User: How does this 67-residue minibinder sit on its target, an N-acetylglutamate synthase-like GNAT family acetyltransferase from Bacteroidota?

Target: MVKHNCIGIRRYVAHDKLQLIMTLELLVPAFFAPEEVDDFAAYLDQETEDYFVAELKGKVIGAGGINYGLDGETGIISWDFVHPDYRGHGVGSALLSHRLHILQATKGIRTVTVRTSQMAYQFYERHGFCLREIQKDFWSEGYDMYFMTLDL

Starting binder: QVYRFSPRSREISERALDLLAQGKFGEFRRYVRAHRDEIDDEDLATLIEAEEAYMRAPGRYYKHAAR

Backbone model:
Amino acid sequence: MVKHNCIGIRRYVAHDKLQLIMTLELLVPAFFAPEEVDDFAAYLDQETEDYFVAELKGKVIGAGGINYGLDGETGIISWDFVHPDYRGHGVGSALLSHRLHILQATKGIRTVTVRTSQMAYQFYERHGFCLREIQKDFWSEGYDMYFMTLDL
Amino acid sequence: QVYRFSPRSREISERALDLLAQGKFGEFRRYVRAHRDEIDDEDLATLIEAEEAYMRAPGRYYKHAAR
């Protein structure tokens, strides 16, 4: 939770796209490879299922979503990021908790998964996710994939 | 073993895998979900494995990434 009670979580709408892309670009190259910006743009255009935006006083400060596995039992945490000026203030936790609540209330979902990086995996670990697999240079050279799961 | 051989389930699964081979991951997922009731357990297991392989392959065109 952000220190103030002003943070709002709402569903993504198409008008958010440009602001979200600009926000993600601020995290290149420290947390995302440059190639991932186009990947995110395509995700927003074609692959959202449940995608959420965090706002503070009308400013978009983070985002993250859920996709659903084909087995009907898996929730997939997708495309999480927080504006760099707002990291460490509970925004990521608010976005994740919101989505975990949805998944816990969704009939049939037994497992939550995330594919993250060596730079971010500890955040998910603190929220109960367990590391299952690492693939070196998966996202791009220097950006490893950490596959993590949480049983509900 | 004979139950694995459902022509309708196999037809749907092959169409789904064709979408995946074209790199249309989102369409693949939506197609499988739309036809779930017509896919037997063995074909579904194959599609789930294909989904996982696609998501694990380095350099794939479309990913679910979280940071």

Reply: Its second and third helices gather around target Leu70, flanked by salt bridges to Glu49 and Arg115. Its tail reaches target Trp79, Asp80 and Trp139. Nothing here has been made or tested; structures and outcomes are all predictions.

User: Take phenylalanine 28 to leucine, arginine 29 to histidine and arginine 33 to lysine. Binder Phe28 and Arg29 touch target Leu70, and both arginines pair with target Glu49. Is this a better binder?

Reply: No, it's predicted to be poorer, with no reliable placement. Mostly uncharged, histidine may weaken the pairing with Glu49.

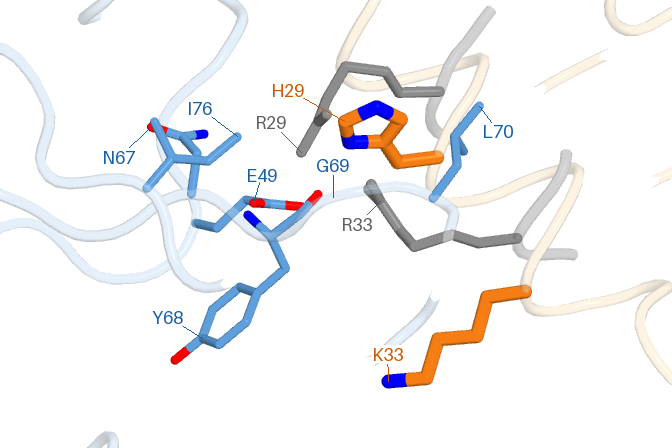
Arginine 29 to histidine and arginine 33 to lysine near Glu49, with old side chains gray, new ones orange and target residues blue. In every panel, a dashed line is a polar contact in that particular model; some don't hold up in repeat predictions, and the text doesn't count them.

User: Would ordering arginine 29 to proline with leucine 47 to phenylalanine improve things? Arg29 also hydrogen-bonds to target Tyr68's backbone; Leu47 grazes target Leu70.

Reply: No, expect a worse binder, its position uncertain. Proline removes the charge and may distort the helix.

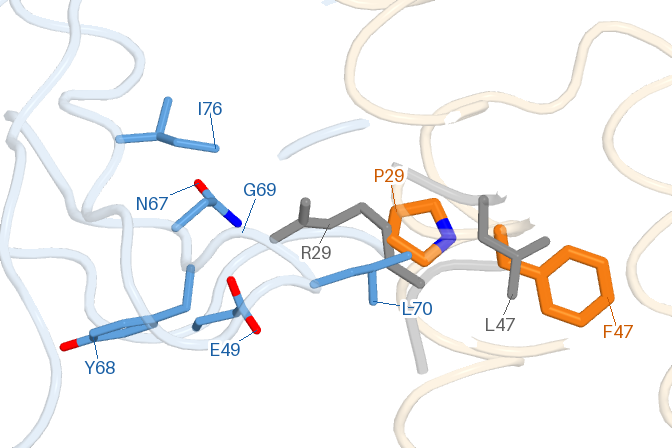
Arginine 29 to proline and leucine 47 to phenylalanine near target Glu49 and Leu70.

User: Assume arginine 29 to glutamate, tyrosine 62 to methionine and lysine 63 to glutamine. The old residues touch target Glu49, Tyr43 and Trp79, respectively. Does binding drop?

Reply: Yes, it's predicted to drop, and no clear arrangement emerges. Glutamate could repel Glu49, though the other replacements may contribute.

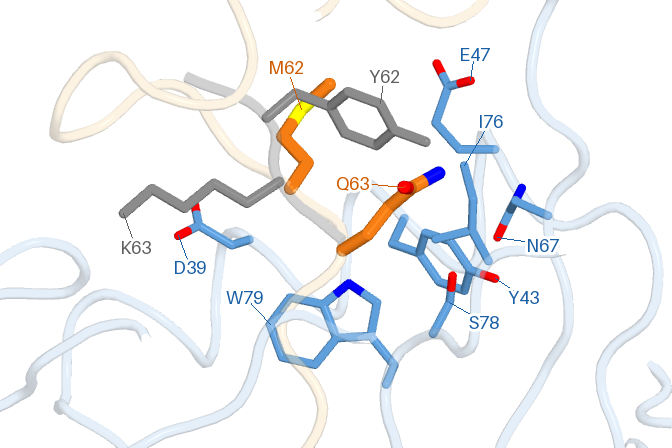
Tyrosine 62 to methionine and lysine 63 to glutamine, overlaid on the earlier pose near target Tyr43 and Trp79.

User: What about glutamate 51 to glycine, arginine 56 to isoleucine and alanine 66 to glycine? These now meet target Leu70, Glu133 and Asp80, respectively. Stronger or weaker?

Reply: Weaker, the predictions suggest, without a dependable fit. The glycines may cost packing and loosen both helix and tail.

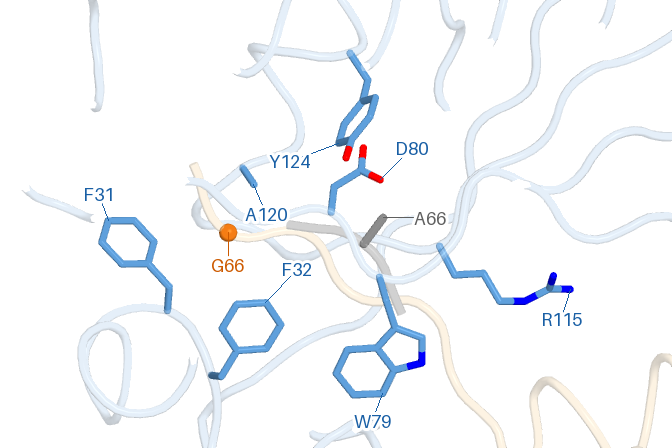
Alanine 66 to glycine, overlaid on the earlier pose near target Asp80 and Arg115.

User: Arg33 pairs with target Glu49, Met55 lies against target Arg115, and Ala65 against target Trp139. Do arginine 33 to proline, methionine 55 to leucine and alanine 65 to proline hold the target more firmly?

Reply: No, less firmly in the model, which cannot settle on a placement. Proline 33 probably sacrifices a salt bridge and strains its helix.

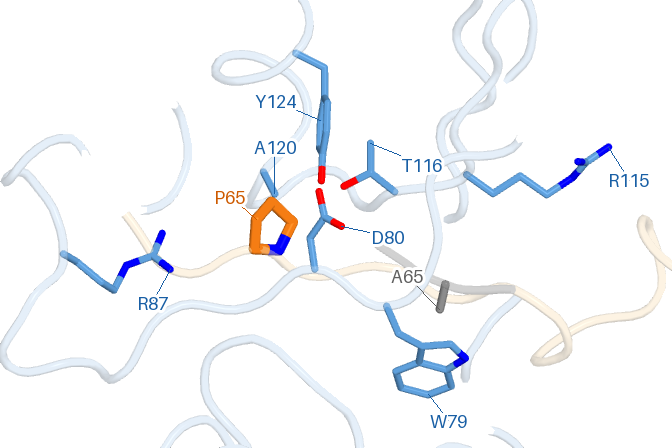
Alanine 65 to proline, overlaid on the earlier pose near target Trp79 and Arg115.

User: Is tyrosine 62 to tryptophan with arginine 67 to leucine favourable? Tyr62 touches target Tyr43; Arg67 pairs with target Glu36 and lies against Phe31, Phe32 and Trp139.

Reply: Yes, highly favourable by prediction, so this becomes the baseline. Trp62 additionally reaches target Glu47 and Asn67, while Leu67 moves to target Phe81, Phe123 and Tyr124. Greater nonpolar burial may help, but neither replacement is isolated.

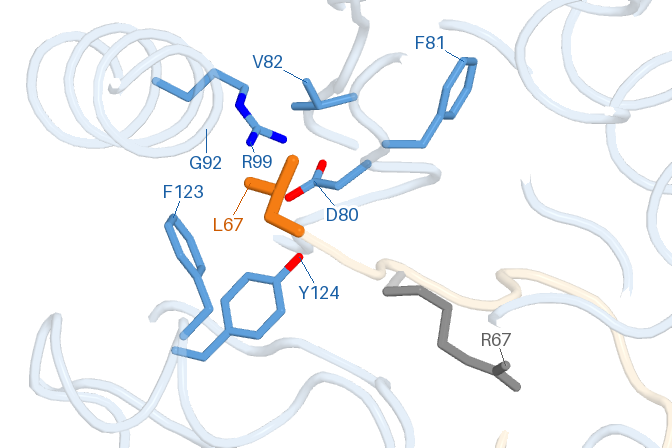
Arginine 67 to leucine near target Phe81 and Phe123, with the old binder overlaid on the new pose.

User: Now arginine 29 to lysine, histidine 64 to tyrosine and leucine 67 to arginine. Arg29 holds target Glu49, His64 touches target Glu36 and Trp79, and Leu67 occupies that aromatic patch. Better than the baseline?

Reply: Yes, predicted better, and all are kept. Lys29 preserves the salt bridge and touches target Leu70. Tyr64 settles against target Ile76 and Ser78, while Arg67 only brushes target Phe31 and Ala120. Binder Met55 gains target Ile76, and binder Glu52 regains target Arg115, so the benefit may be distributed.

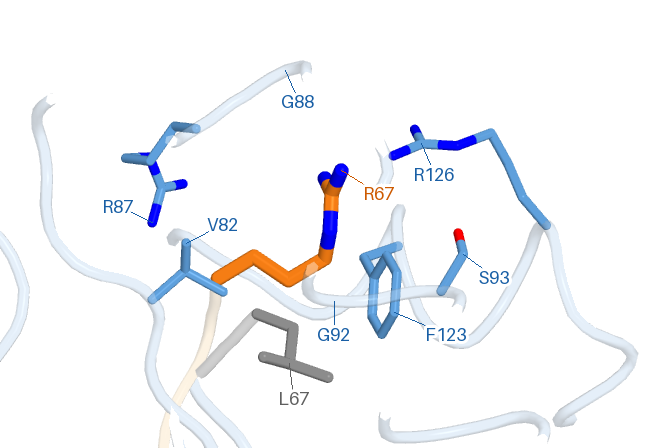
Leucine 67 to arginine near target Arg87 and Phe123.

User: Would ordering glutamate 51 to tyrosine with glutamate 52 to phenylalanine pay off? Glu51 hydrogen-bonds to target Leu70's backbone, and Glu52 pairs with target Arg115.

Reply: No, expect a much worse binder with no trustworthy fit. The rings probably crowd the site while forfeiting those polar contacts.

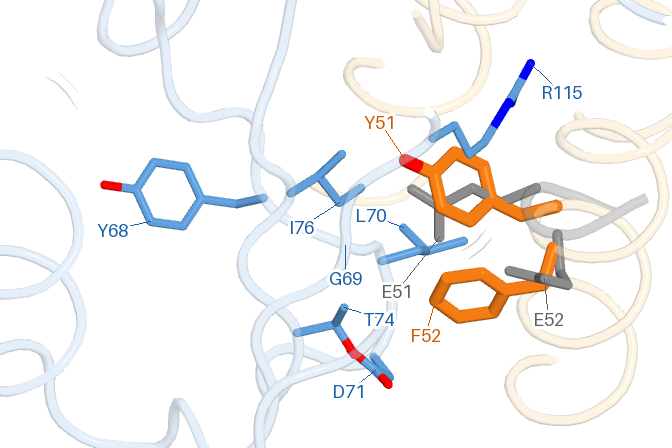
Glutamate 51 to tyrosine and glutamate 52 to phenylalanine near target Leu70 and Arg115.

User: Assume phenylalanine 25 to histidine and glutamate 51 to aspartate. Phe25 rests on target Glu47, and Glu51 on target Gly69 and Leu70. Does binding fall?

Reply: Yes, it's predicted to fall. His25 scarcely reaches Glu47, and Asp51, perhaps too short, loses the backbone hydrogen bond. Binder Glu52 also leaves target Arg115 and nears the like-charged Asp71.

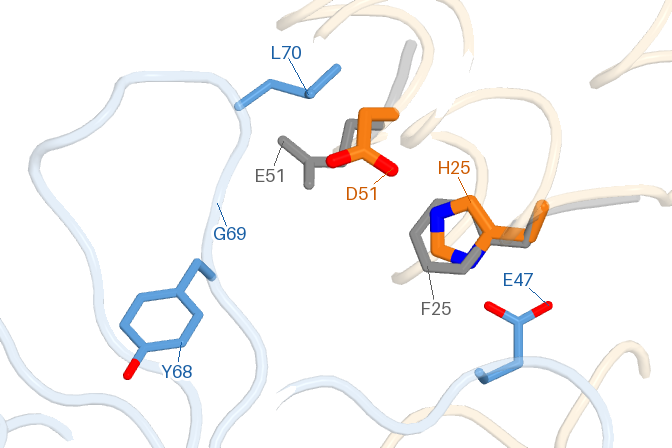
Phenylalanine 25 to histidine and glutamate 51 to aspartate near target Glu47 and Leu70.

User: Tyr61 touches target Asp39, and Trp62 target Glu47. Do tyrosine 61 to proline and tryptophan 62 to asparagine make a stronger or weaker candidate?

Reply: Stronger, the predictions suggest, giving a new baseline. Pro61 keeps Asp39, Asn62 hydrogen-bonds with target Glu36, Asp39 and Trp139's backbone, and binder Arg60 gains a salt bridge to Asp39. Proline may shape the loop so these polar groups meet the acidic surface.

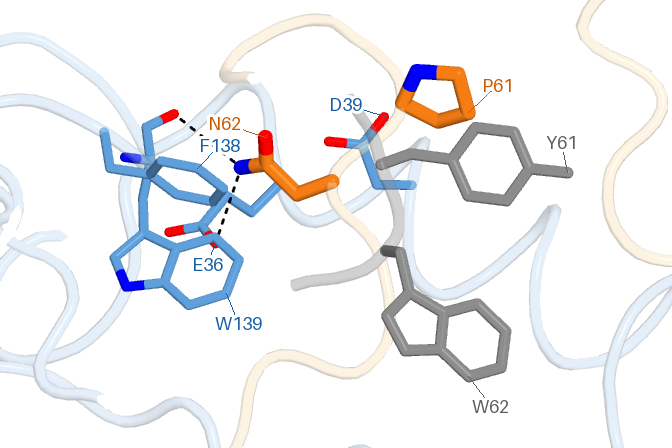
Tyrosine 61 to proline and tryptophan 62 to asparagine near target Glu36 and Asp39, with the old binder overlaid on the new pose.

User: Do isoleucine 48 to valine and alanine 57 to serine tighten the hold? Ile48 contacts target Leu70 and Asp71; Ala57 skims target Phe138.

Reply: No, the modelled hold is about as firm, so the baseline stays. Both keep their contacts, suggesting that isoleucine's extra carbon is dispensable.

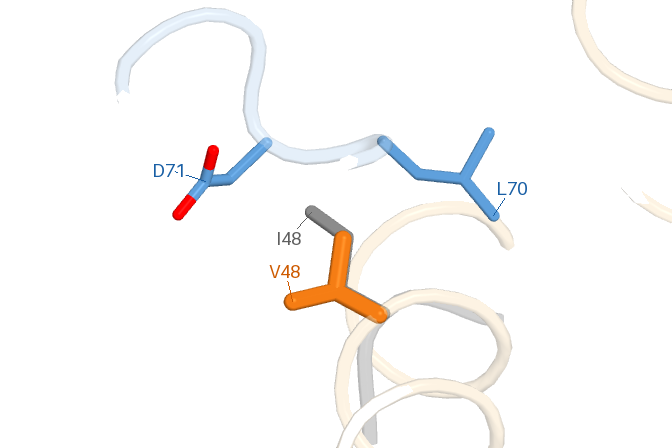
Isoleucine 48 to valine beside target Leu70 and Asp71.

User: Are phenylalanine 25 to tryptophan, glutamate 51 to leucine and arginine 56 to tyrosine favourable? The old residues meet target Glu47, Leu70 and Glu133, respectively.

Reply: No, strongly unfavourable by prediction. Trp25 keeps Glu47 and Tyr56 reaches target Arg115 and Phe138, but Leu51 cannot hydrogen-bond to Leu70 through its side chain. Binder Lys29, Met55 and Pro58 also lose contacts, suggesting the added bulk unsettles the fit.

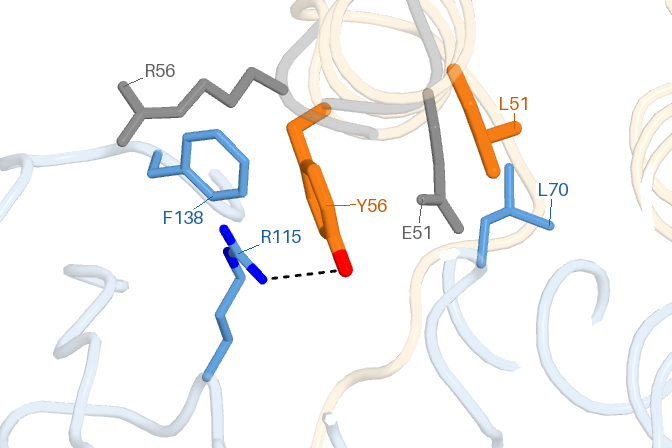
Glutamate 51 to leucine and arginine 56 to tyrosine near target Leu70 and Arg115, with the old binder overlaid on the new pose.

User: Do glutamate 49 to alanine and alanine 57 to serine give a better binder? The binder's Glu49 has no lasting target contact, and Ala57 skims target Phe138.

Reply: No, they're predicted to be on par with the baseline, which stands. Contacts are unchanged, probably because both positions are peripheral.

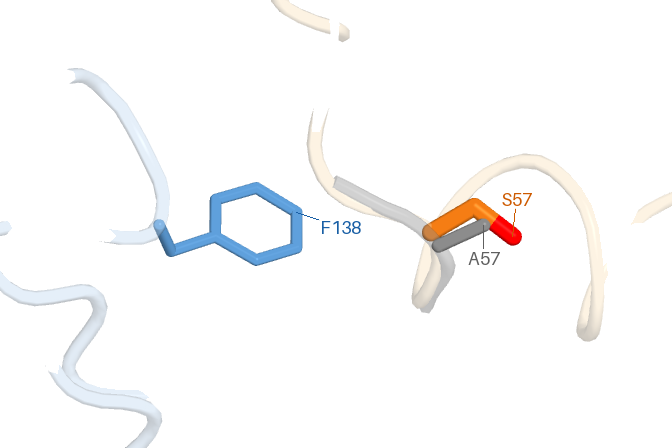
Alanine 57 to serine beside target Phe138.

User: Would ordering asparagine 62 to tryptophan with arginine 67 to isoleucine help? In this baseline both engage target Glu36 and Trp139, and Arg67 is back against target Phe32.

Reply: No, expect a worse binder. Trp62 returns to target Tyr43, Ile67 moves toward target Phe123, and binder Arg60 loses target Glu35 and Asp39. A similar pair helped earlier, so the cost probably lies in dismantling the newer polar network.

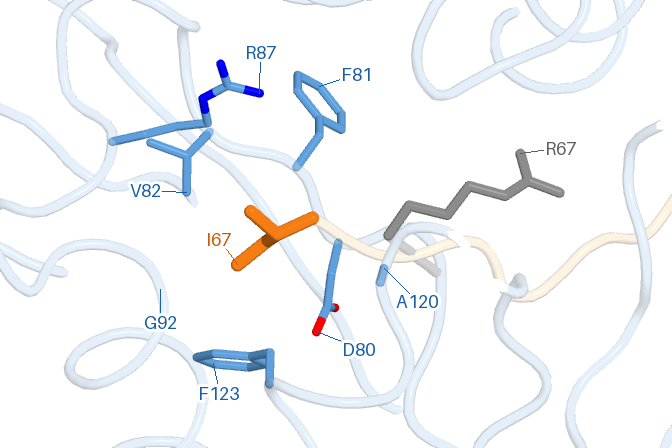
Arginine 67 to isoleucine near target Val82 and Phe123.

User: Assume lysine 29 to tryptophan and glutamate 51 to histidine. Lys29 holds target Glu49 and Tyr68; Glu51 holds target Leu70. Does binding drop?

Reply: Yes, it's predicted to drop sharply, leaving no convincing placement. Rings seem poor substitutes for flexible, charged side chains here.

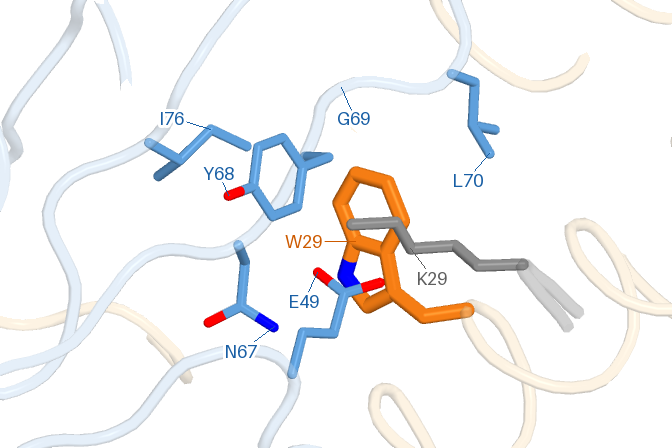
Lysine 29 to tryptophan near target Glu49 and Tyr68.

User: Consider isoleucine 48 to valine, arginine 56 to alanine and alanine 57 to serine. Ile48 touches target Leu70, Arg56 pairs with target Glu133, and Ala57 skims target Phe138. Stronger or weaker?

Reply: Stronger, the predictions suggest, and all are kept. Val48 and Ser57 retain their contacts, while Ala56 only grazes target Arg115, Gln135 and Phe138. The other two replacements were neutral together, which points to Ala56. Removing a bulky positive group near Arg115 may outweigh the lost salt bridge.

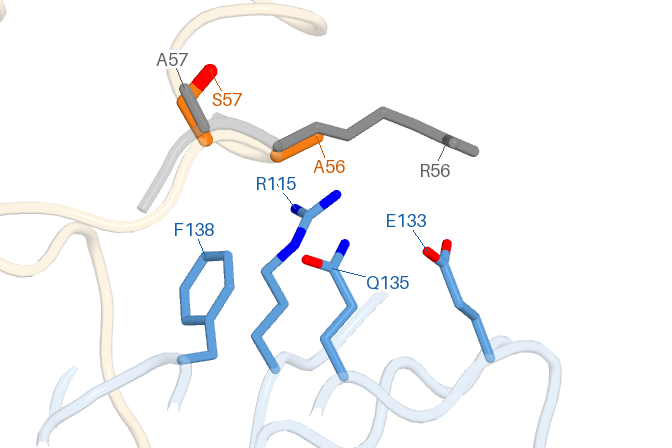
Arginine 56 to alanine and alanine 57 to serine near target Arg115, Glu133 and Phe138.

User: Which design is best overall, and what does this target want?

Reply: That last variant, predicted to bind far better than the start, with a confidently modelled interface: QVYRFSPRSREISERALDLLAQGKFGEFKRYVRAHRDEIDDEDLATLVEAEEAYMASPGRPNKYAAR

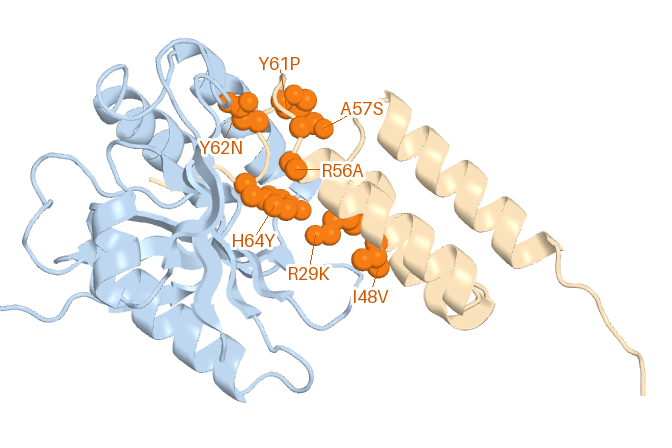
The final complex, with the target pale blue, the binder pale orange and side chains differing from the start as orange spheres.

The predictions favor positive side chains at binder positions 29 and 33 facing target Glu49, and nonpolar ones at 28, 32 and 48 around target Leu70. They favor glutamate at 51 for Leu70's backbone, glutamate at 52 for target Arg115, and a small residue at 56.

In the binder's tail, they favor Arg60, Pro61 and Asn62 along the target's acidic Glu35, Glu36 and Asp39, and Tyr64 against target Ile76. Binder Ala65, Ala66 and Arg67 supply backbone hydrogen bonds to target Trp79, Arg115 and Asp80, respectively.

They argue against prolines in the second helix, losing the positive charge at 29, replacing Glu51, or making position 62 bulky once its polar network forms. Because replacements come in groups, these individual preferences remain inferences.